Q: The target is a DUF1659 domain-containing protein from Syntrophomonas.

Target sequence: MAVTTTSLSSDLVLVMDAGTGASGQPLSKNRIFKNVKTSATNEDVYAVAQTLVGLQSKTNNAIQRRDIVELEEE

Starting nanobody: QVQLVESGGGVVQAGGSLRLSCAASGSIDGIVHMAWYRQAPGNVRRLVAAIYIFIPYINYEDSVRGRFTISRDNAENTVSLQMNSLKPEDTAIYYCNVLRYDSASGEKLDSWGQGTQVTVSS

Backbone model:
């Protein structure tokens, strides 16, 4: 039995520094770019993300890709 | 290498319009964004507008938002900048920029046009 996947959606998330909370805990704020082309490679998405980080005034803590896929039996 | 051919600059009265165009050719695989920058005398080159290939996102400098529109024709690898309601402070050399990602080397590679002068007279 083989299982295939179909990509349904991709979002790019920039996790940006948002300072420190009352207890000293690090805070973050997400900047989300929806509707990334599902066929885009992680390398292409990362290159776009680095360009977008350069436009932000806040420190970038992480670059994430959120994918939703559908699993199907062939 | 990416070759960029710019057109559309010139002299226009305040309140007028111009349309800049930039066609990209050559090694165009891996383009991640296309953009327009401008440089006024004595100033650094600054972003005006950028359009991204893999996400539906367009970035505008605040001073041009609502007046300028960037667009891209995928079939011709052409980026355009429609500039309406031009002001004297829009006077600058406008540069086309393409950013390409080379997956083999992991490098981001900028390509720049020669620049086209836009002059807005009062």
């Amino acid at each position: 039995m083989a299982v295939t996947t179909t990509s349904l959606s991709s979002d790019l998330v920039l996790v940006m520094d948002a300072g420190t909370g009352a207890s000293g805990q690090p805070l973050s704020k997400n900047r989300i770019f929806k509707n990334v082309k599902t066929s885009a490679t992680n390398e292409d998405v990362y290159a776009v993300a680095q360009t977008l980080v350069g436009l932000q005034s806040k420190t970038n803590n992480a670059i994430q890709r959120r994918d939703i896929v559908e699993l199907e039996e062939e | 290498q990416v070759q960029l051919v710019e057109s559309g600059g010139g002299v226009v009265q305040a309140g007028g319009s111009l349309r800049l165009s930039c066609a990209a050719s050559g090694s165009i695989d891996g383009i991640v964004h296309m953009a327009w920058y401008r440089q006024a005398p004595g100033n650094v080159r600054r972003l005006v507008a950028a359009i991204y290939i893999f996400i539906p996102y367009i970035n505008y400098e605040d001073s041009v938002r609502g007046r300028f529109t960037i667009s891209r024709d995928n079939a011709e690898n052409t980026v355009s900048l429609q500039m309406n309601s031009l002001k004297p402070e829009d006077t600058a050399i406008y540069y086309c920029n393409v950013l390409r990602y080379d997956s083999a080397s992991g490098e981001k590679l900028d390509s720049w046009g020669q620049g086209t002068q836009v002059t807005v007279s009062s």

A: All structures and binding effects here are computed, not measured.

Q: Numbering each chain sequentially, how well does the nanobody bind with asparagine in place of Tyr101 and histidine in place of Lys108?

A: Probably less well than before. Neither version has a reliable pose, so contacts cannot explain these CDR3 mutations.

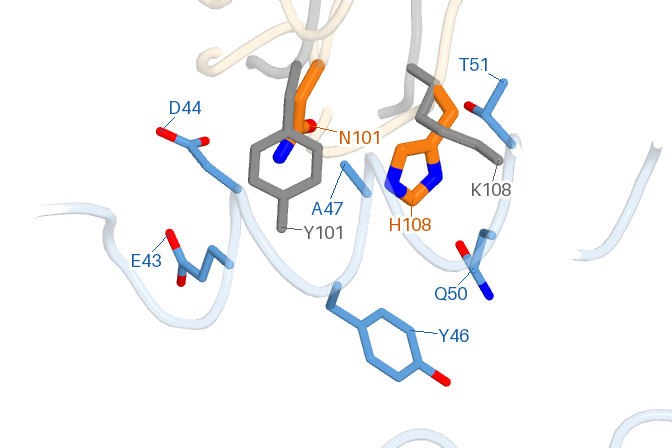
Asn101 and His108 near target Glu43, Asp44 and Gln50, with old side chains gray, new ones orange and target residues blue. Dashes in these pictures mark polar contacts in a single prediction; the discussion ignores those that don't recur across predictions.

Q: Does phenylalanine in place of Tyr52, with leucine in place of Lys108, enhance affinity?

A: No, predicted affinity is diminished. A hydroxyl and a charge go, but the binder's placement remains uncertain.

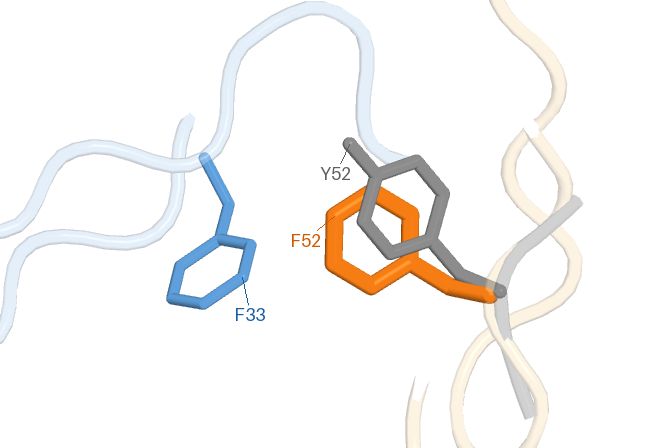
Phe52 and target Phe33, with the old binder overlaid on the new pose.

Q: What do tyrosine in place of Phe54 and tryptophan in place of Tyr101 do to affinity?

A: They are predicted to leave it about the same. Both positions stay aromatic, and no dependable pose emerges.

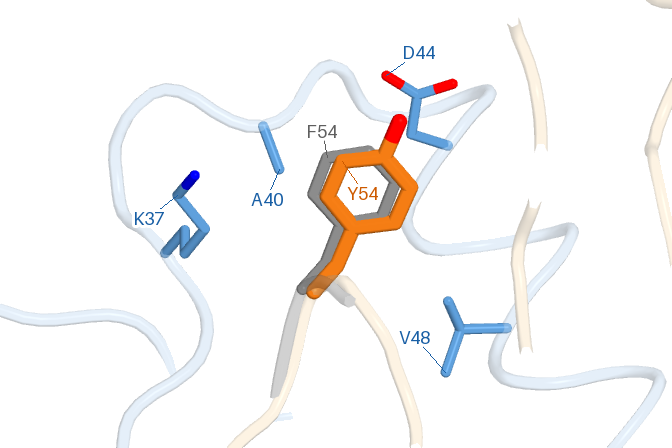
Tyr54 near target Lys37, Ala40, Asp44 and Val48.

Q: Are isoleucine in place of Val32 and arginine in place of Ser103 likely to hurt binding?

A: No, they should help greatly, and a credible pose appears. In CDR1, Ile32 rests against target Ala47 and Val48, while Arg103 in CDR3 forms a salt bridge with target Asp44. Extra hydrophobic bulk and a complementary charge may both contribute. This becomes the current lead.

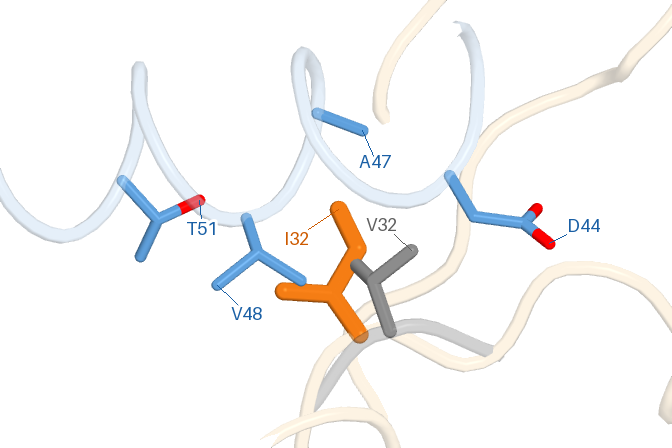
Ile32 near target Ala47, Val48 and Thr51.

Q: With serine in place of both Tyr52 and Lys108, is binding weaker or stronger?

A: Much weaker, most likely, with no trustworthy pose. Tyr52 in CDR2 covers target Thr51 and Leu52, and Lys108 touches target Ala47 and hydrogen-bonds to Gln50. Serines are probably too short for either job.

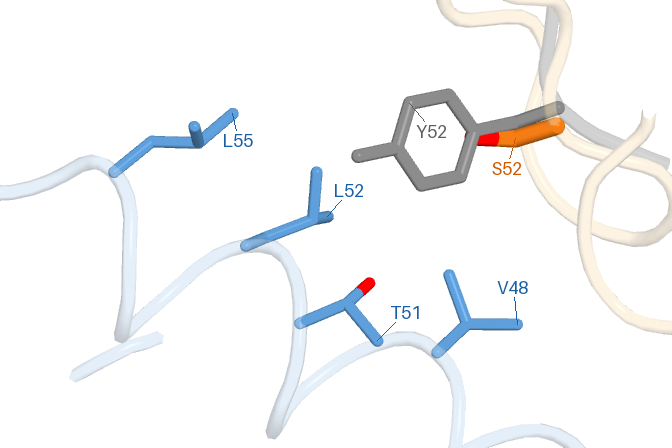
Ser52 near target Val48, Thr51 and Leu52.

Q: After proline in place of Ile53 and isoleucine in place of Arg103, how well does it bind?

A: Probably less well than the current lead. Pro53 meets target Val48, but Ile53's backbone hydrogen bond to target Lys37 goes, as does the Arg103 salt bridge. Neighbouring CDR2 contacts shift too, so the cause is unclear.

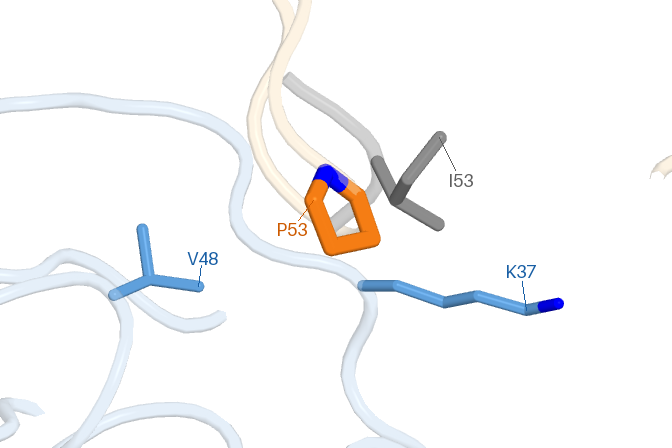
Pro53 near target Lys37 and Val48.

Q: Does serine in place of Tyr52, with isoleucine in place of Tyr57, enhance affinity?

A: No, predicted affinity is greatly diminished, and the pose becomes uncertain. Both CDR2 rings lie against target Leu52, with Tyr57 also reaching target Phe33, so this probably strips away much hydrophobic cover.

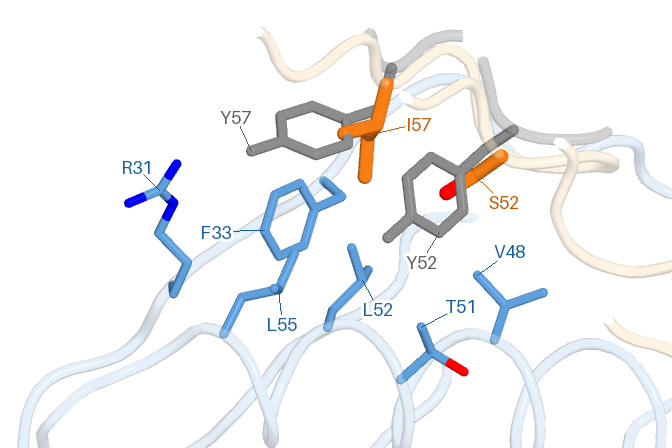
Ile57 and Ser52 near target Phe33, Thr51 and Leu52.

Q: What do tyrosine in place of His33 and phenylalanine in place of Tyr57 do to affinity?

A: They raise it, the predictions say. Phe57 keeps target Phe33 and Leu52 and adds Leu55, a greasy patch that plausibly suits a ring without a hydroxyl. His33 grazes target Thr51, whereas Tyr33 has no lasting contact. That threonine also gains packing from binder Ile32 and a hydrogen bond from Tyr52. Both mutations join the current lead.

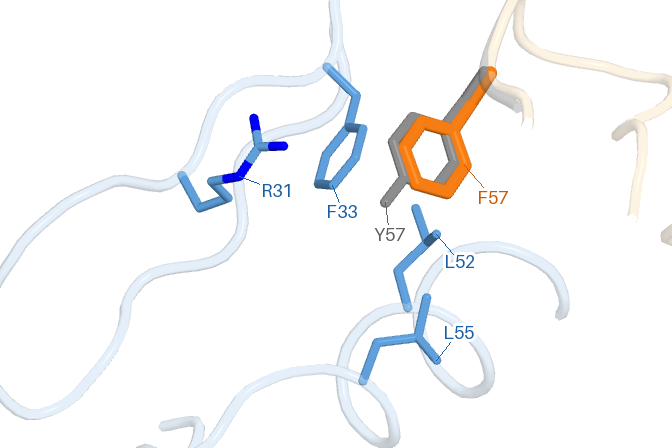
Phe57 near target Phe33, Leu52 and Leu55.

Q: Are arginine in place of Ile32 and tyrosine in place of Asn59 likely to hurt?

A: Yes, probably badly, and no reliable pose remains. Ile32 sits on target Ala47, Val48 and Thr51, a largely nonpolar surface ill suited to a charge. Asn59 only brushes target Leu55, though a bulky replacement could also interfere.

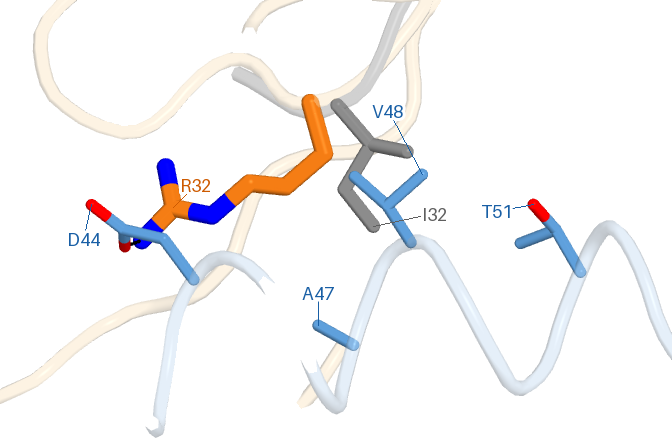
Arg32 near target Ala47, Val48 and Thr51.

Q: With leucine in place of Ile32 and tyrosine in place of Arg103, is binding weaker or stronger?

A: Weaker, most likely. Leu32 keeps target Ala47 and Val48 but misses Thr51. Tyr103 touches and hydrogen-bonds to target Asp44 without the salt bridge, and binder Tyr101 loses its hold on that aspartate. Shape and charge may both matter.

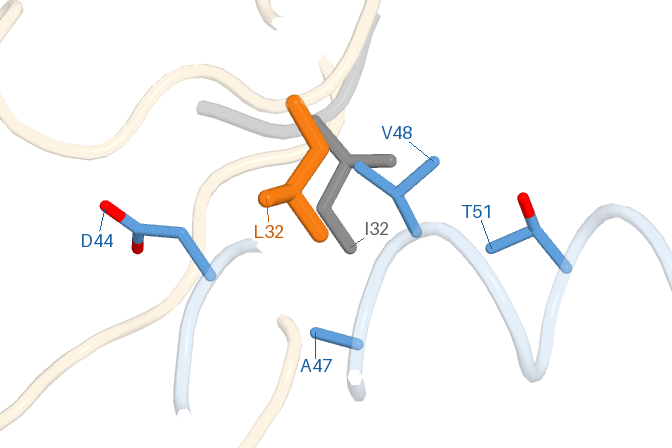
Leu32 near target Ala47, Val48 and Thr51.

Q: After serine in place of Tyr52 and valine in place of Ile55, how well does it bind?

A: Probably far less well, with no clear pose. Both original residues contact target Val48 and Leu52, and Ile55 also reaches Val36. Shrinking both may leave this hydrophobic patch underfilled.

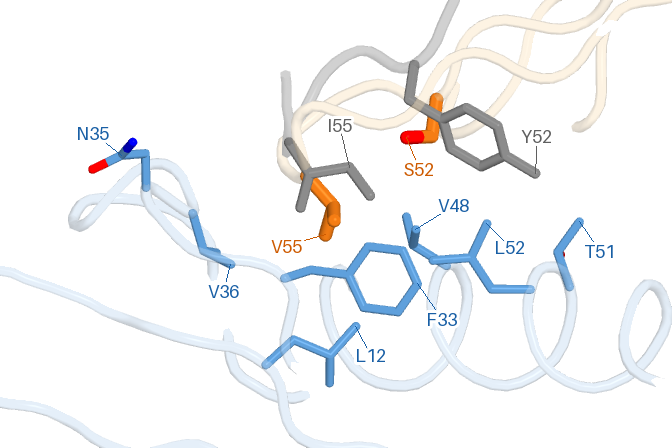
Val55 and Ser52 near target Val36, Val48 and Leu52.

Q: Does leucine in place of Phe54, with arginine in place of Ser105, enhance affinity?

A: Yes, predicted affinity is enhanced. Leu54 retains the backbone-to-backbone hydrogen bond with target Lys37 and the packing on Ala40, Asp44 and Val48, and now nestles against Lys37 too. Binder Tyr101 switches from target Asp44 to Glu43, and Arg103 adds a hydrogen bond to target Thr41. Neither residue at 105 makes steady contact, although arginine might complement the acidic surface from a distance. Both mutations enter the current lead.

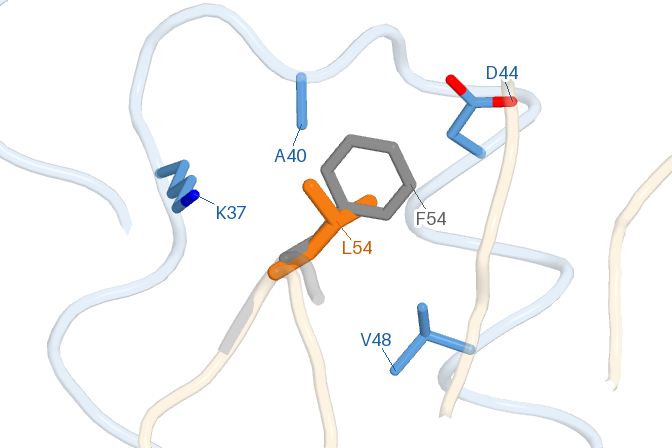
Leu54 near target Lys37, Ala40, Asp44 and Val48.

Q: What do phenylalanine in place of Tyr52 and histidine in place of Asp110 do to affinity?

A: They are expected to leave it about level, so the current lead stays. Phe52 loses the hydrogen bond to target Thr51 but keeps the packing and adds Leu55, suggesting the ring matters more than the hydroxyl. Position 110 stays clear of the target.

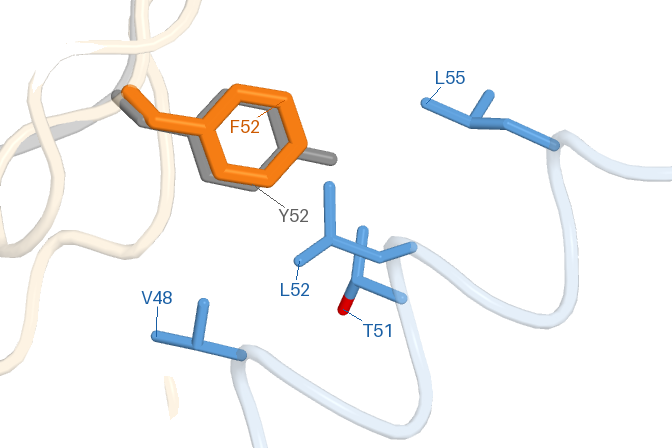
Phe52 near target Val48, Thr51, Leu52 and Leu55.

Q: Are leucine in place of Tyr52 and glycine in place of Leu99 likely to hurt?

A: Yes, probably severely, leaving the pose uncertain. Leucine may not replace the ring's broad contact with target Val48, Thr51 and Leu52. Leu99 only skims target Thr51, but glycine could loosen CDR3.

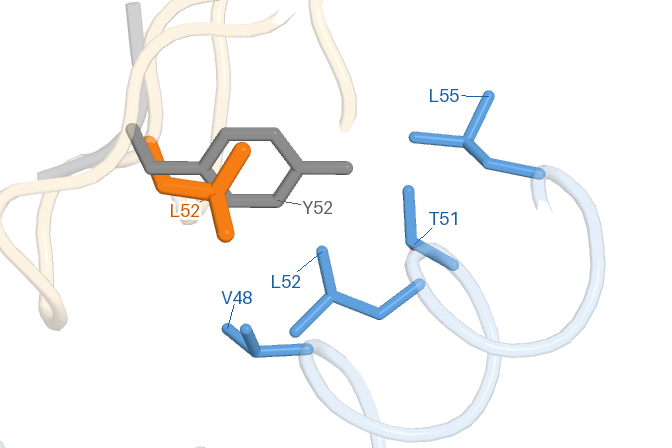
Leu52 of the binder near target Val48, Thr51 and Leu52.

Q: With methionine in place of Leu54 and isoleucine in place of Pro56, is binding weaker or stronger?

A: Weaker, most likely. Met54 keeps the backbone bond to target Lys37 but no longer packs against it. Ile56 touches target Asn35 just as proline does, though losing proline's rigidity may cost something.

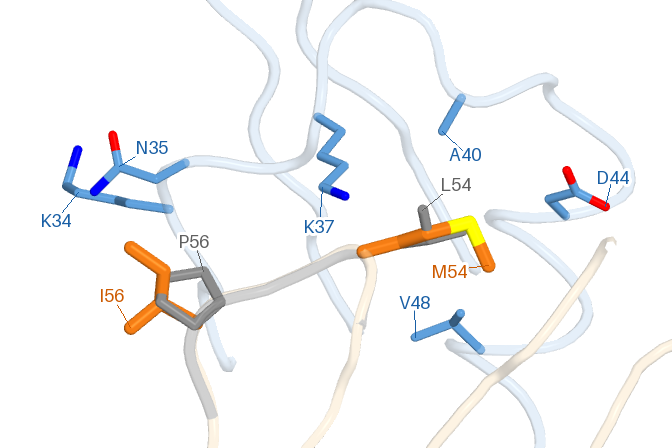
Met54 and Ile56 near target Asn35, Lys37 and Val48.

Q: After leucine in place of Ile53 and glutamate in place of Tyr101, how well does it bind?

A: Probably far less well. Either residue at 53 only grazes target Lys37. Glu101 keeps target Ala47 but loses tyrosine's packing and hydrogen bond with Glu43, and binder Arg103 loses its salt bridge to that glutamate. Repulsion between acids is a plausible cause.

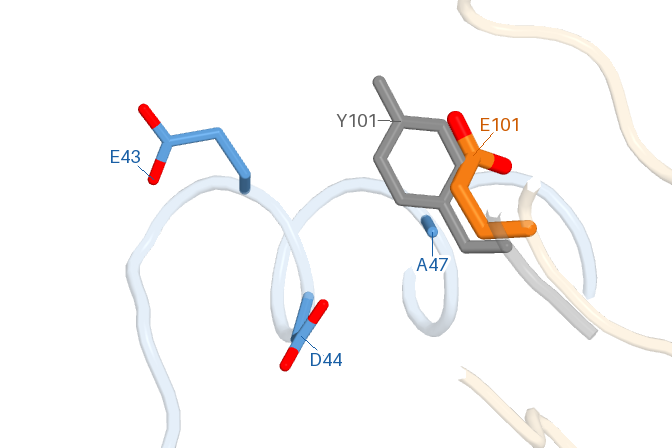
Glu101 near target Glu43, Asp44 and Ala47.

Q: Does phenylalanine in place of both Ile55 and Tyr101 enhance affinity?

A: No, predicted affinity falls sharply, and no dependable pose survives. Ile55 fits among target Phe33, Val36, Val48 and Leu52, where a ring may be too bulky. Phe101 also lacks the hydroxyl for bonding to target Glu43.

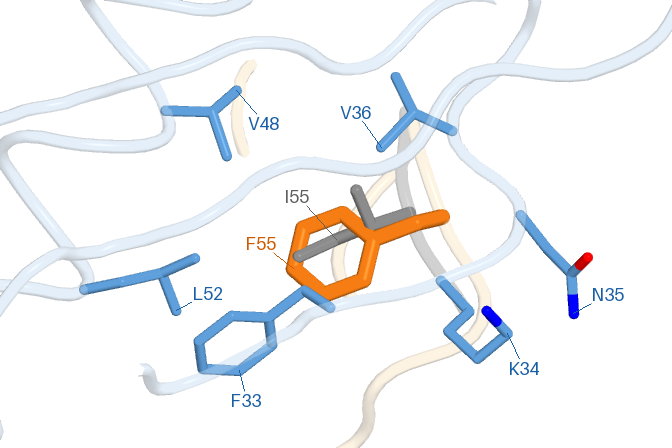
Phe55 near target Phe33, Val36, Val48 and Leu52.

Q: What do leucine in place of Tyr33 and valine in place of Leu54 do to affinity?

A: They are predicted to reduce it greatly. Leu33 touches target Thr51, as Tyr33 now does. Val54 keeps its backbone bond but stops packing against target Lys37 and Asp44, perhaps being too short. Binder Ile32 and Lys108 also slip off target Thr51, and Tyr101 loses its bond to target Glu43.

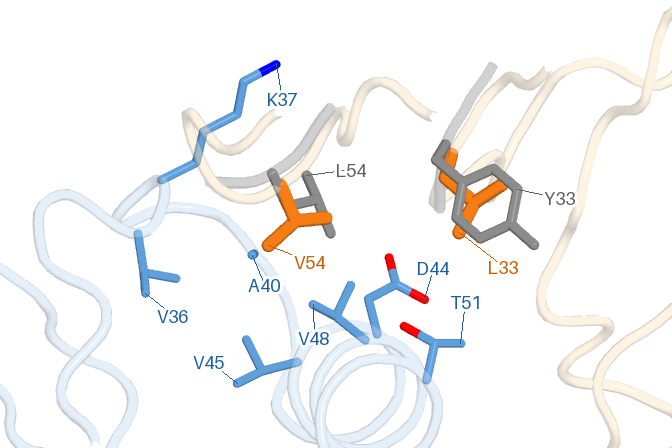
Val54 and Leu33 near target Lys37, Asp44, Val48 and Thr51.

Q: Are methionine in place of Tyr52 and histidine in place of Arg103 likely to hurt?

A: Yes, probably a great deal, with no convincing pose. Methionine lacks the ring that covers target Val48, Thr51 and Leu52. Histidine, shorter and mostly neutral, is unlikely to reproduce arginine's salt bridges to target Glu43 and Asp44.

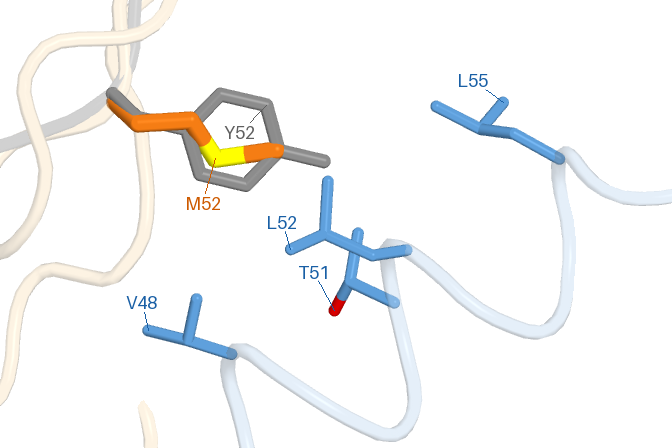
Met52 near target Val48, Thr51 and Leu52.

Q: Which design is best overall?

A: The current lead, carrying Ile32, Tyr33, Leu54, Phe57, Arg103 and Arg105. It is predicted to bind far better than the start, with moderate confidence in its interface.

Final sequence: QVQLVESGGGVVQAGGSLRLSCAASGSIDGIIYMAWYRQAPGNVRRLVAAIYILIPFINYEDSVRGRFTISRDNAENTVSLQMNSLKPEDTAIYYCNVLRYDRARGEKLDSWGQGTQVTVSS

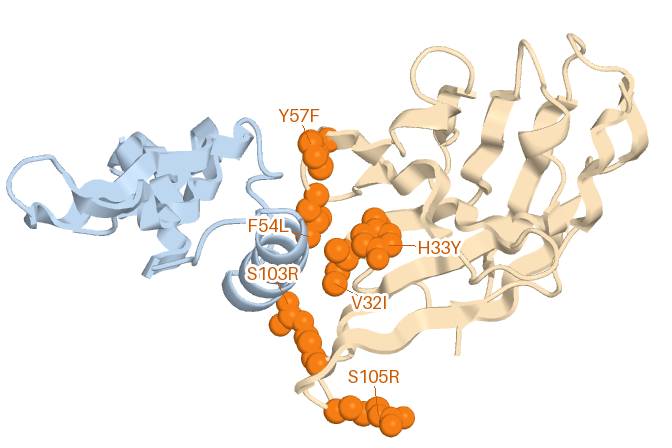
The final complex, with target pale blue, binder pale orange and mutated side chains as orange spheres.

Q: What does this target want from a binder?

A: The predictions favor hydrophobic cover over its helical Ala47, Val48, Thr51, Leu52 and Leu55, extending to Phe33 and Val36. The binder supplies isoleucine at 32 and 55, an aromatic ring at 52, phenylalanine at 57, and leucine at 54, whose backbone pairs with target Lys37.

Alongside, they favor Arg103 and Tyr101 facing the target's acidic Glu43 and Asp44, with binder Lys108 reaching target Gln50.

They disfavor a nonaromatic residue at binder position 52, a charge at 32, an acid at 101, resizing 55, shortening Leu54 and losing Arg103. Because the mutations come in pairs, each preference remains an inference.